Client: The target is an anti-sigma regulatory factor from Cyanophyceae, possibly a single domain of it. The site is mostly helical, with an adjoining loop, and my binder is a nanobody.

Target: MPKHYHLSVNSDLNNLPKVLDWFQQLHPTRVAEQEWLECQIALAEGFTNAVSHAHQSLPPTTPIQLELGIELDHVEIRIWDQGPTFDLRQYLQHHPTFPSQDMGGGRGLLLINRIADNVQYRRIDNCQNCLSIVKYLSLNEPIH

Starting nanobody: EVQLVESGGGLVQAGGSLRLSCVASGIGANLDYMAWYRQPPGNERDWVATIYYSLTLYADSVKGRFTVSRDNAKNTLYLQMNSLEPEDTATYYCWDGEYDIWGQGTLVTVSS

The predicted pose of the binder on its target:
């Protein structure tokens, strides 16, 4: 049965440990620990991007909504922000696969793109953006 | 560009200990997202441990025996390996997850 979870936190990097603890507690036993850590890293980078870049000009009390969908063969992480629109596809096309030392921001988006199987950033409801991170899972193999 | 150099491998008897080092150098080098892998003779490369900021994770086969740590002042990642077993014999590789860069490896041989 697919499972869906949510968490709402203020736009404050001090909430990162809470976000990561929430995600860790939801780790399904069928998913290898290394794969779950990669998803956790993608969540960390996405949350940090929402706080530090998308909400750069917004009050720290502006909420960030987090969603986690767990399916048999994949997970989807959704991070909702209230910042301005941003063309992620164009950004990824114009930047290298790995960051340079001169990049002040956006380094996390490059890492998310390397971790995830699919990454989309969409404008929804004319006032919100949703970063969708999809990772397909290698299920634990039977003994045989 | 970022480069990784492993050292500290060698021959050790079962039950012994070794500490591996991985020195990161080059513009932009940091230790924020690093891992250790190993490749046993004639086998595929296996994940050993990851460190991401304050988070650490270990493969089941090494939990309680291996510890990953870092010294940011020396730009060095460590793998402390205790209670070594012959099955730990492998070439050990350092990996930088931010840049997707590998070191050259250091050989660990555990004799019975």
């Amino acid at each position: 049965m697919p499972k869906h979870y949510h968490l709402s936190v203020n736009s404050d990097l001090n909430n990162l440990p809470k976000v990561l603890d929430w995600f860790q507690q939801l780790h399904p036993t069928r998913v290898a620990e290394q794969e779950w850590l990669e998803c956790q890293i993608a969540l960390a980078e996405g949350f940090t991007n929402a706080v530090s870049h998308a909400h750069q000009s917004l009050p720290p009390t502006t909420p960030i909504q987090l969603e986690l969908g767990i399916e048999l063969d994949h997970v989807e992480i959704r991070i909702w922000d209230q910042g301005p629109t941003f063309d992620l596809r164009q950004y990824l096309q114009h930047h290298p696969t790995f960051p340079s030392q001169d990049m002040g921001g956006g380094r996390g988006l490059l890492l998310i793109n390397r971790i995830a199987d699919n990454v989309q950033y969409r404008r929804i409801d004319n006032c919100q953006n949703c970063l969708s991170i999809v990772k397909y899972l290698s299920l634990n193999e039977p003994i045989h | 560009e970022v480069q990784l150099v492993e050292s500290g491998g060698g021959l050790v008897q079962a039950g012994g200990s070794l500490r591996l080092s991985c020195v990161a150098s080059g513009i932009g080098a940091n230790l924020d997202y690093m891992a250790w892998y190993r490749q046993p003779p004639g086998n595929e490369r296996d994940w050993v441990a990851t460190i991401y900021y304050s988070l650490t994770l270990y493969a089941d086969s090494v939990k309680g025996r291996f510890t990953v740590s870092r010294d940011n002042a020396k730009n060095t990642l460590y793998l402390q390996m205790n209670s070594l077993e012959p099955e730990d014999t492998a070439t050990y590789y350092c990996w930088d997850g931010e840049y997707d860069i590998w070191g050259q490896g250091t050989l660990v041989t555990v004799s019975s």

Consultant: The structures and binding effects here are all computed, not measured. Numbering runs sequentially along each chain, not by an antibody scheme. Each variant is compared with the baseline, the best design so far.

Client: What does Y33H, in CDR1, do to the interaction?

Consultant: It is predicted to loosen it greatly. Binder Y33 rests against target I41 and L111, and with histidine no reliable binding mode emerges. A smaller, more polar ring probably covers those hydrophobic side chains poorly.

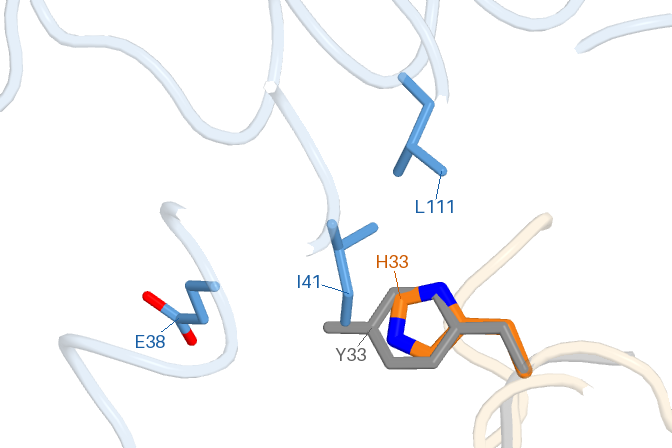
Y33H laid onto the baseline pose, with the old side chain gray, the new one orange and target E38, I41 and L111 blue. Here and below, any dashes link polar atoms that lie close in one sampled model; some don't hold up in repeat predictions, and the text doesn't count them.

Client: How would you characterise Y99E, in CDR3?

Consultant: Neutral: predicted binding is about the same. The binder trades packing against target P99 for a salt bridge to target R107. Binder D100 also gains target R114 while binder I27 loses target Q101, so the changes may cancel.

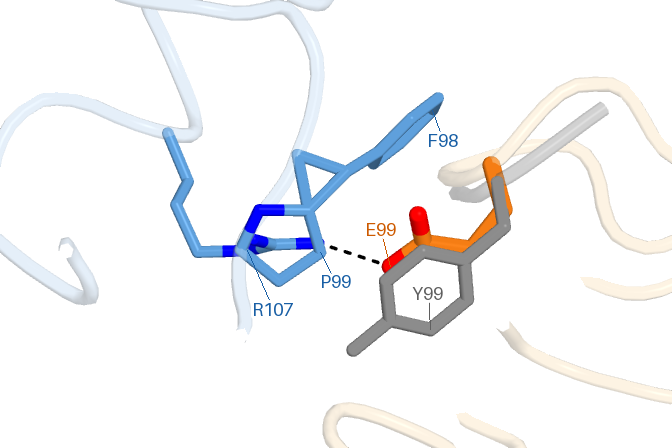
Y99E beside target F98, P99 and R107.

Client: What is the expected outcome of L57I, in CDR2?

Consultant: Improved binding is expected. Isoleucine keeps leucine's contacts with target E33 and L37 and adds Q34. Branching nearer the backbone may fit this helical surface better. L57I joins the baseline.

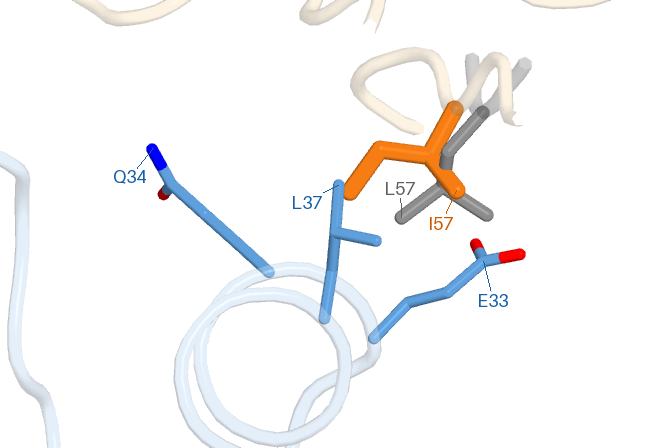
L57I beside target E33, Q34 and L37.

Client: Would Y33Q+Y58R be an upgrade?

Consultant: No, a large predicted downgrade, with no dependable placement on the target. Binder Y58, in CDR2, only grazes target E33, so I suspect the loss of the Y33 ring from target I41 and L111, though the pair doesn't isolate it.

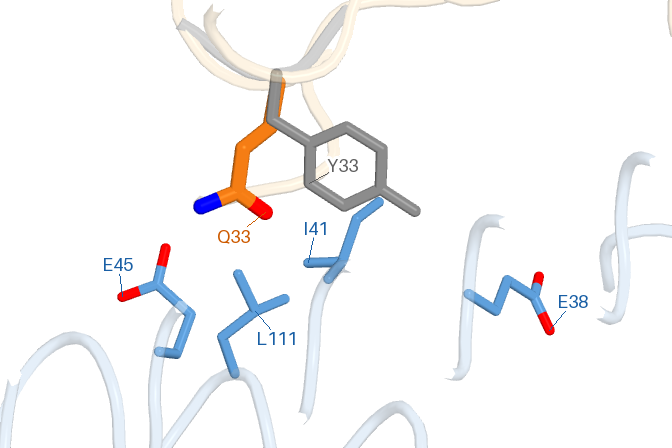
Y33Q laid onto the baseline pose near target E38, I41, E45 and L111.

Client: Will the target be bound less tightly after I57H?

Consultant: No, about equally tightly in the model. Histidine keeps target L37, gives up Q34 and hydrogen-bonds to E33, while binder V2 picks up target Q101. The polar bond may offset the lost packing. I57 stays.

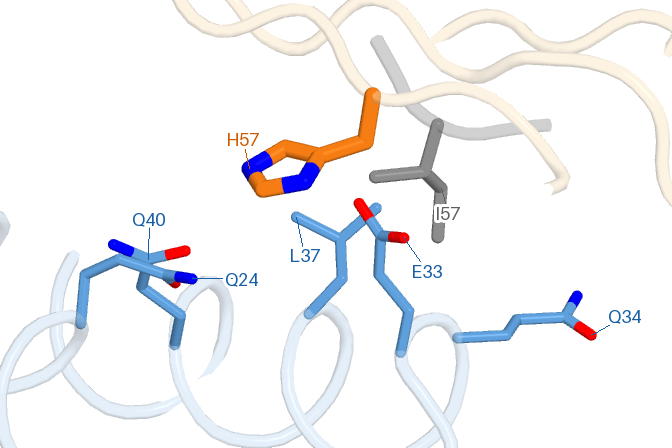
I57H among target Q24, E33, Q34, L37 and Q40.

Client: What does G28D+Y33L, both in CDR1, do to the interaction?

Consultant: It loosens the modelled interaction sharply, leaving no credible complex. Binder G28 merely brushes target Q101, whereas binder Y33 covers target I41 and L111. Hydrophobicity alone may not replace that ring, although G28D could share the blame.

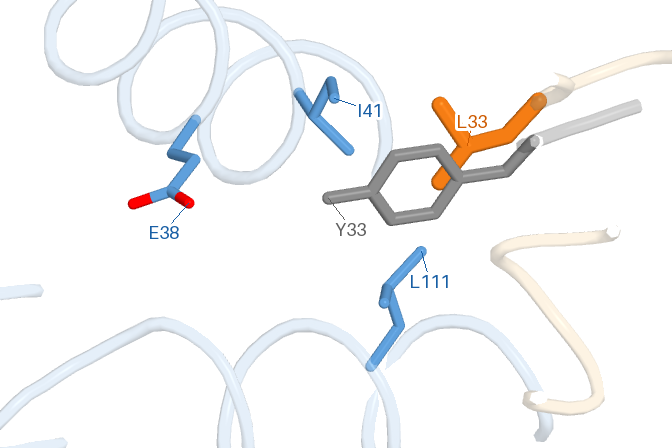
Y33L near target E38, I41 and L111.

Client: What is the effect of E98K+Y99R, in CDR3?

Consultant: Neutral: computed binding hardly moves. Lysine still touches target R107 but loses the salt bridge to it and the backbone hydrogen bond to target R114. Arginine leaves target F98 and P99 and puts positive charge near R107. Again binder D100 gains target R114 and binder I27 loses target Q101. These contacts don't explain the tolerance.

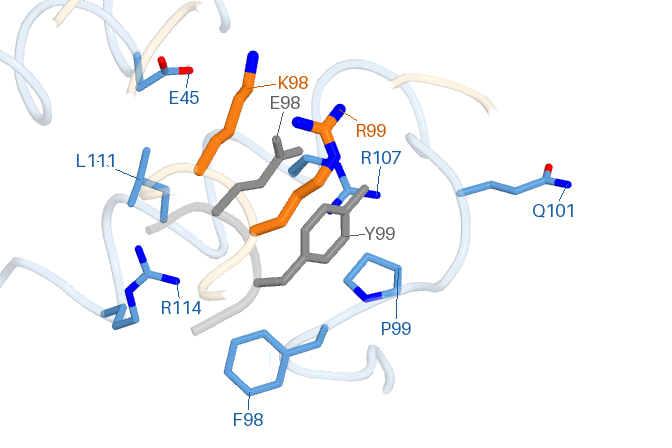
E98K+Y99R with target E45, F98, P99, Q101, R107, L111 and R114.

Client: What should I expect from Y33A+Y52L?

Consultant: Diminished binding is predicted. Alanine keeps target I41 but loses L111. In CDR2, binder Y52 lies against target I41 and A44 and hydrogen-bonds to E45; leucine meets target L20 and Q40 instead, as the nanobody shifts. Binder W47 moves from target Q34 to E33, binder Y53 gains target L16 and A44, and binder I57 loses target E33 and L37. The new arrangement seems to compensate only partly for the missing rings.

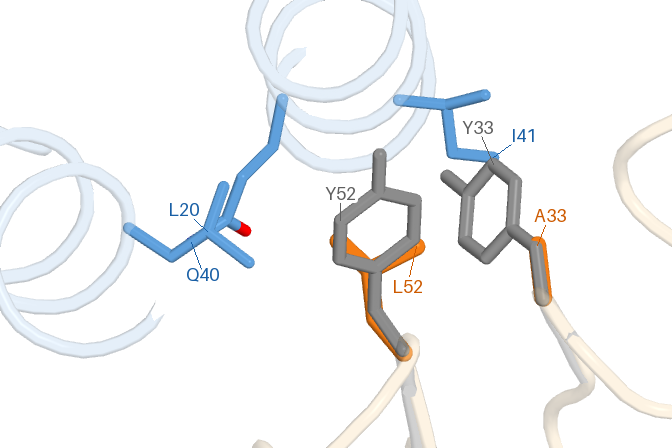
Y33A+Y52L with the old binder laid onto the new pose, near target L20, Q40 and I41.

Client: Suppose I swap in D100S, in CDR3. Is that an upgrade?

Consultant: No, a predicted downgrade. Serine settles against target R114, which aspartate only skims, and binder I27 loses target Q101. The contacts offer no clear cause, though removing negative charge near an arginine may matter.

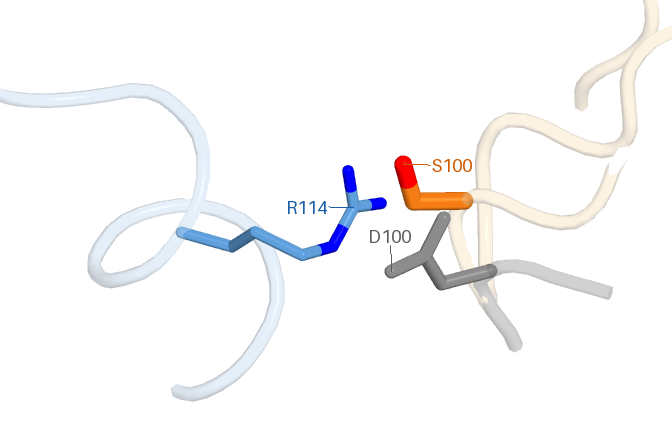
D100S beside target R114.

Client: Will the target be held less tightly after L55A, in CDR2?

Consultant: Yes, far less tightly, by prediction. Binder L55 leans on target L37, while alanine makes no lasting contact. A methyl group is probably too short to reach that hydrophobic surface.

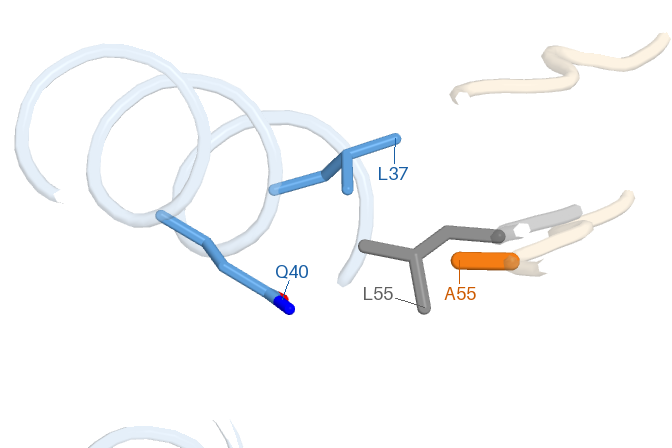
L55A beside target L37 and Q40.

Client: What does Y52A do to the interaction?

Consultant: It is predicted to loosen it severely, and no trustworthy binding mode remains. Alanine has neither the ring that covers target I41 and A44 nor the hydroxyl to bond with target E45, which plausibly explains the drop.

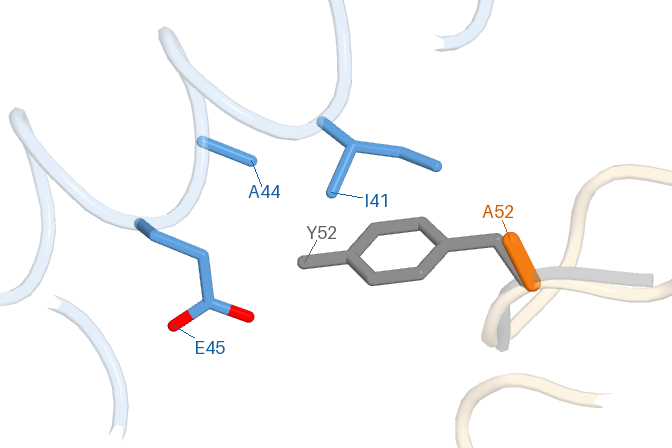
Y52A laid onto the baseline pose by target I41, A44 and E45.

Client: How would you characterise Y52E?

Consultant: Very unfavourable: modelled binding suffers badly, and the nanobody has no convincing placement. Glutamate removes the aromatic surface and would probably be repelled by target E45.

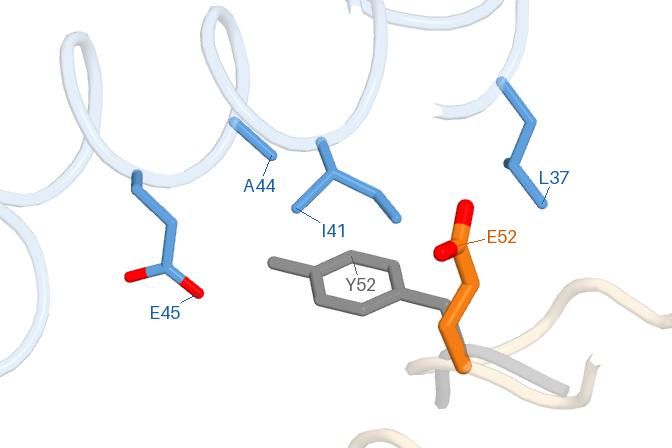
Y52E laid onto the baseline pose by target L37, I41, A44 and E45.

Client: What is the expected outcome of N30D+Y53K, in CDR1 and CDR2?

Consultant: Better binding is predicted. Binder Y53 has no persistent contact, but lysine reaches target L16, perhaps using its hydrocarbon stem. Binder N30 grazes target R107, while D30 makes no stable contact here. Neither substitution can be credited alone, and both enter the baseline.

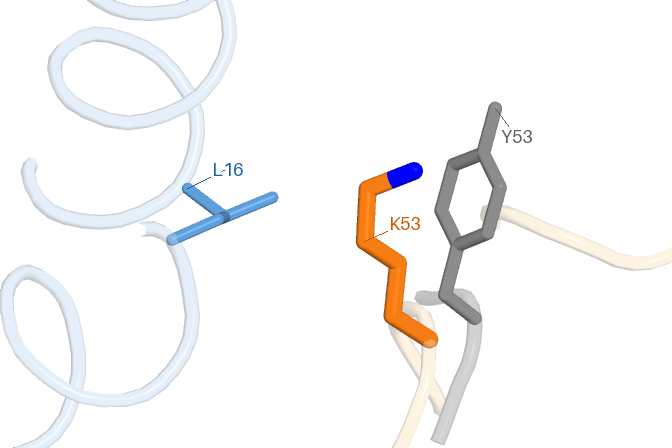
Y53K beside target L16.

Client: Would E98F be an upgrade?

Consultant: Yes, a predicted upgrade. Phenylalanine gives up the salt bridge to target R107 but packs against target E45, R107 and L111, keeping the backbone hydrogen bond to R114. Binder D30 and D32 now form salt bridges with target R107, so the ring seems to add packing while CDR1 takes over the charge pairing. E98F is carried forward.

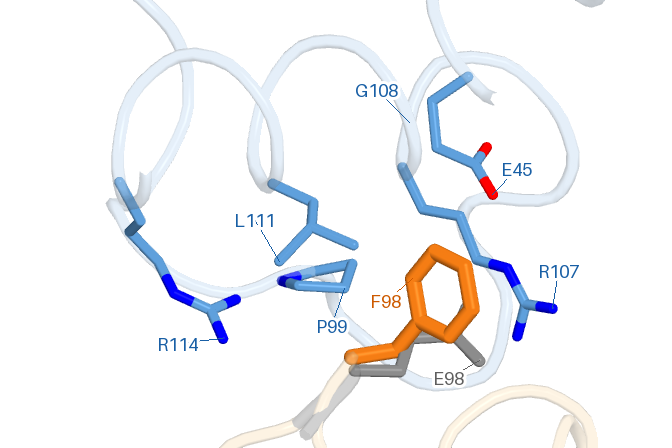
E98F among target E45, P99, R107, G108, L111 and R114.

Client: Will the target be bound less tightly after G28N?

Consultant: No, about equally tightly as computed. Where glycine just brushes target Q101, asparagine packs against it and hydrogen-bonds to its backbone. Binder I27 loses that same residue, so it looks like an even exchange. G28 stays.

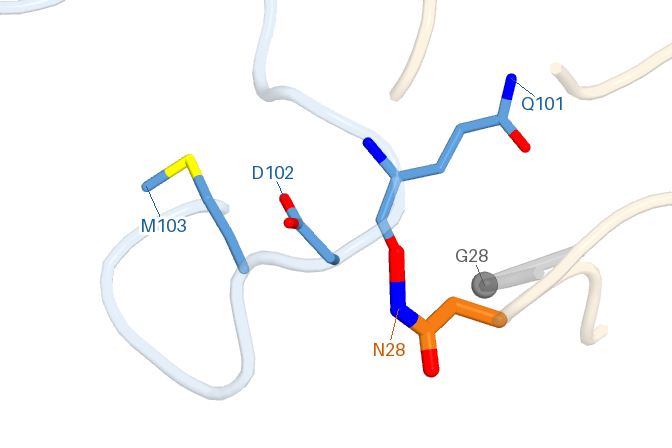
G28N beside target Q101, D102 and M103.

Client: What does Y52N do to the interaction?

Consultant: It greatly loosens the predicted interaction, with no reliable complex. Asparagine can form hydrogen bonds, but is probably too short and polar to cover target I41 and A44 while reaching E45.

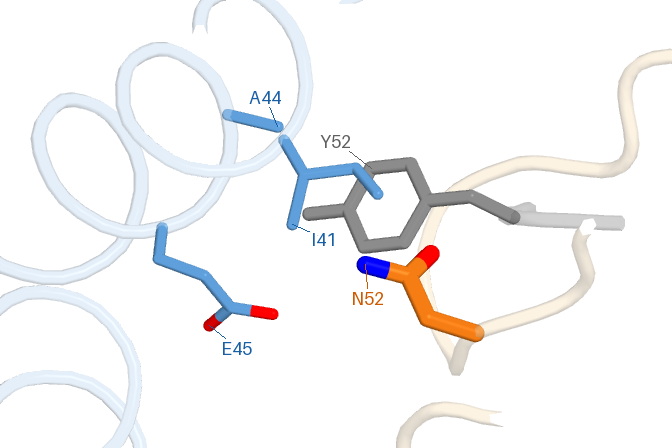
Y52N laid onto the baseline pose by target I41, A44 and E45.

Client: Which design is best overall?

Consultant: The one carrying N30D+Y53K+L57I+E98F. Its predicted binding is far better than the starting nanobody's, and its interface is modelled with confidence.

Final nanobody: EVQLVESGGGLVQAGGSLRLSCVASGIGADLDYMAWYRQPPGNERDWVATIYKSLTIYADSVKGRFTVSRDNAKNTLYLQMNSLEPEDTATYYCWDGFYDIWGQGTLVTVSS

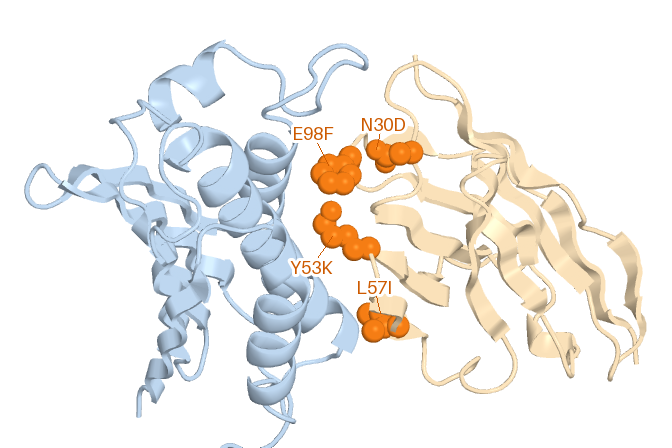
The final complex, with the target pale blue, the binder pale orange and the side chains that differ from the start as orange spheres.

Client: So what does this target want from a binder?

Consultant: The predictions favour broad side chains over its hydrophobic helical surface. That means binder Y33 on target I41 and L111, binder Y52 on target I41 and A44 with a hydrogen bond to E45, and binder L55 on target L37. Binder position 57 does better with isoleucine than leucine, and histidine is comparable to isoleucine.

They also favour phenylalanine at binder 98, against target E45, R107 and L111, with acidic binder D30 and D32 pairing with that arginine. Binder K53, beside target L16, is supported only together with D30. Binder positions 28 and 99 tolerate some change, though a new hydrogen bond or salt bridge there brings no clear predicted gain.

Avoid smaller or more polar replacements for binder Y33 and Y52, trimming L55 to alanine, and exchanging D100 for serine.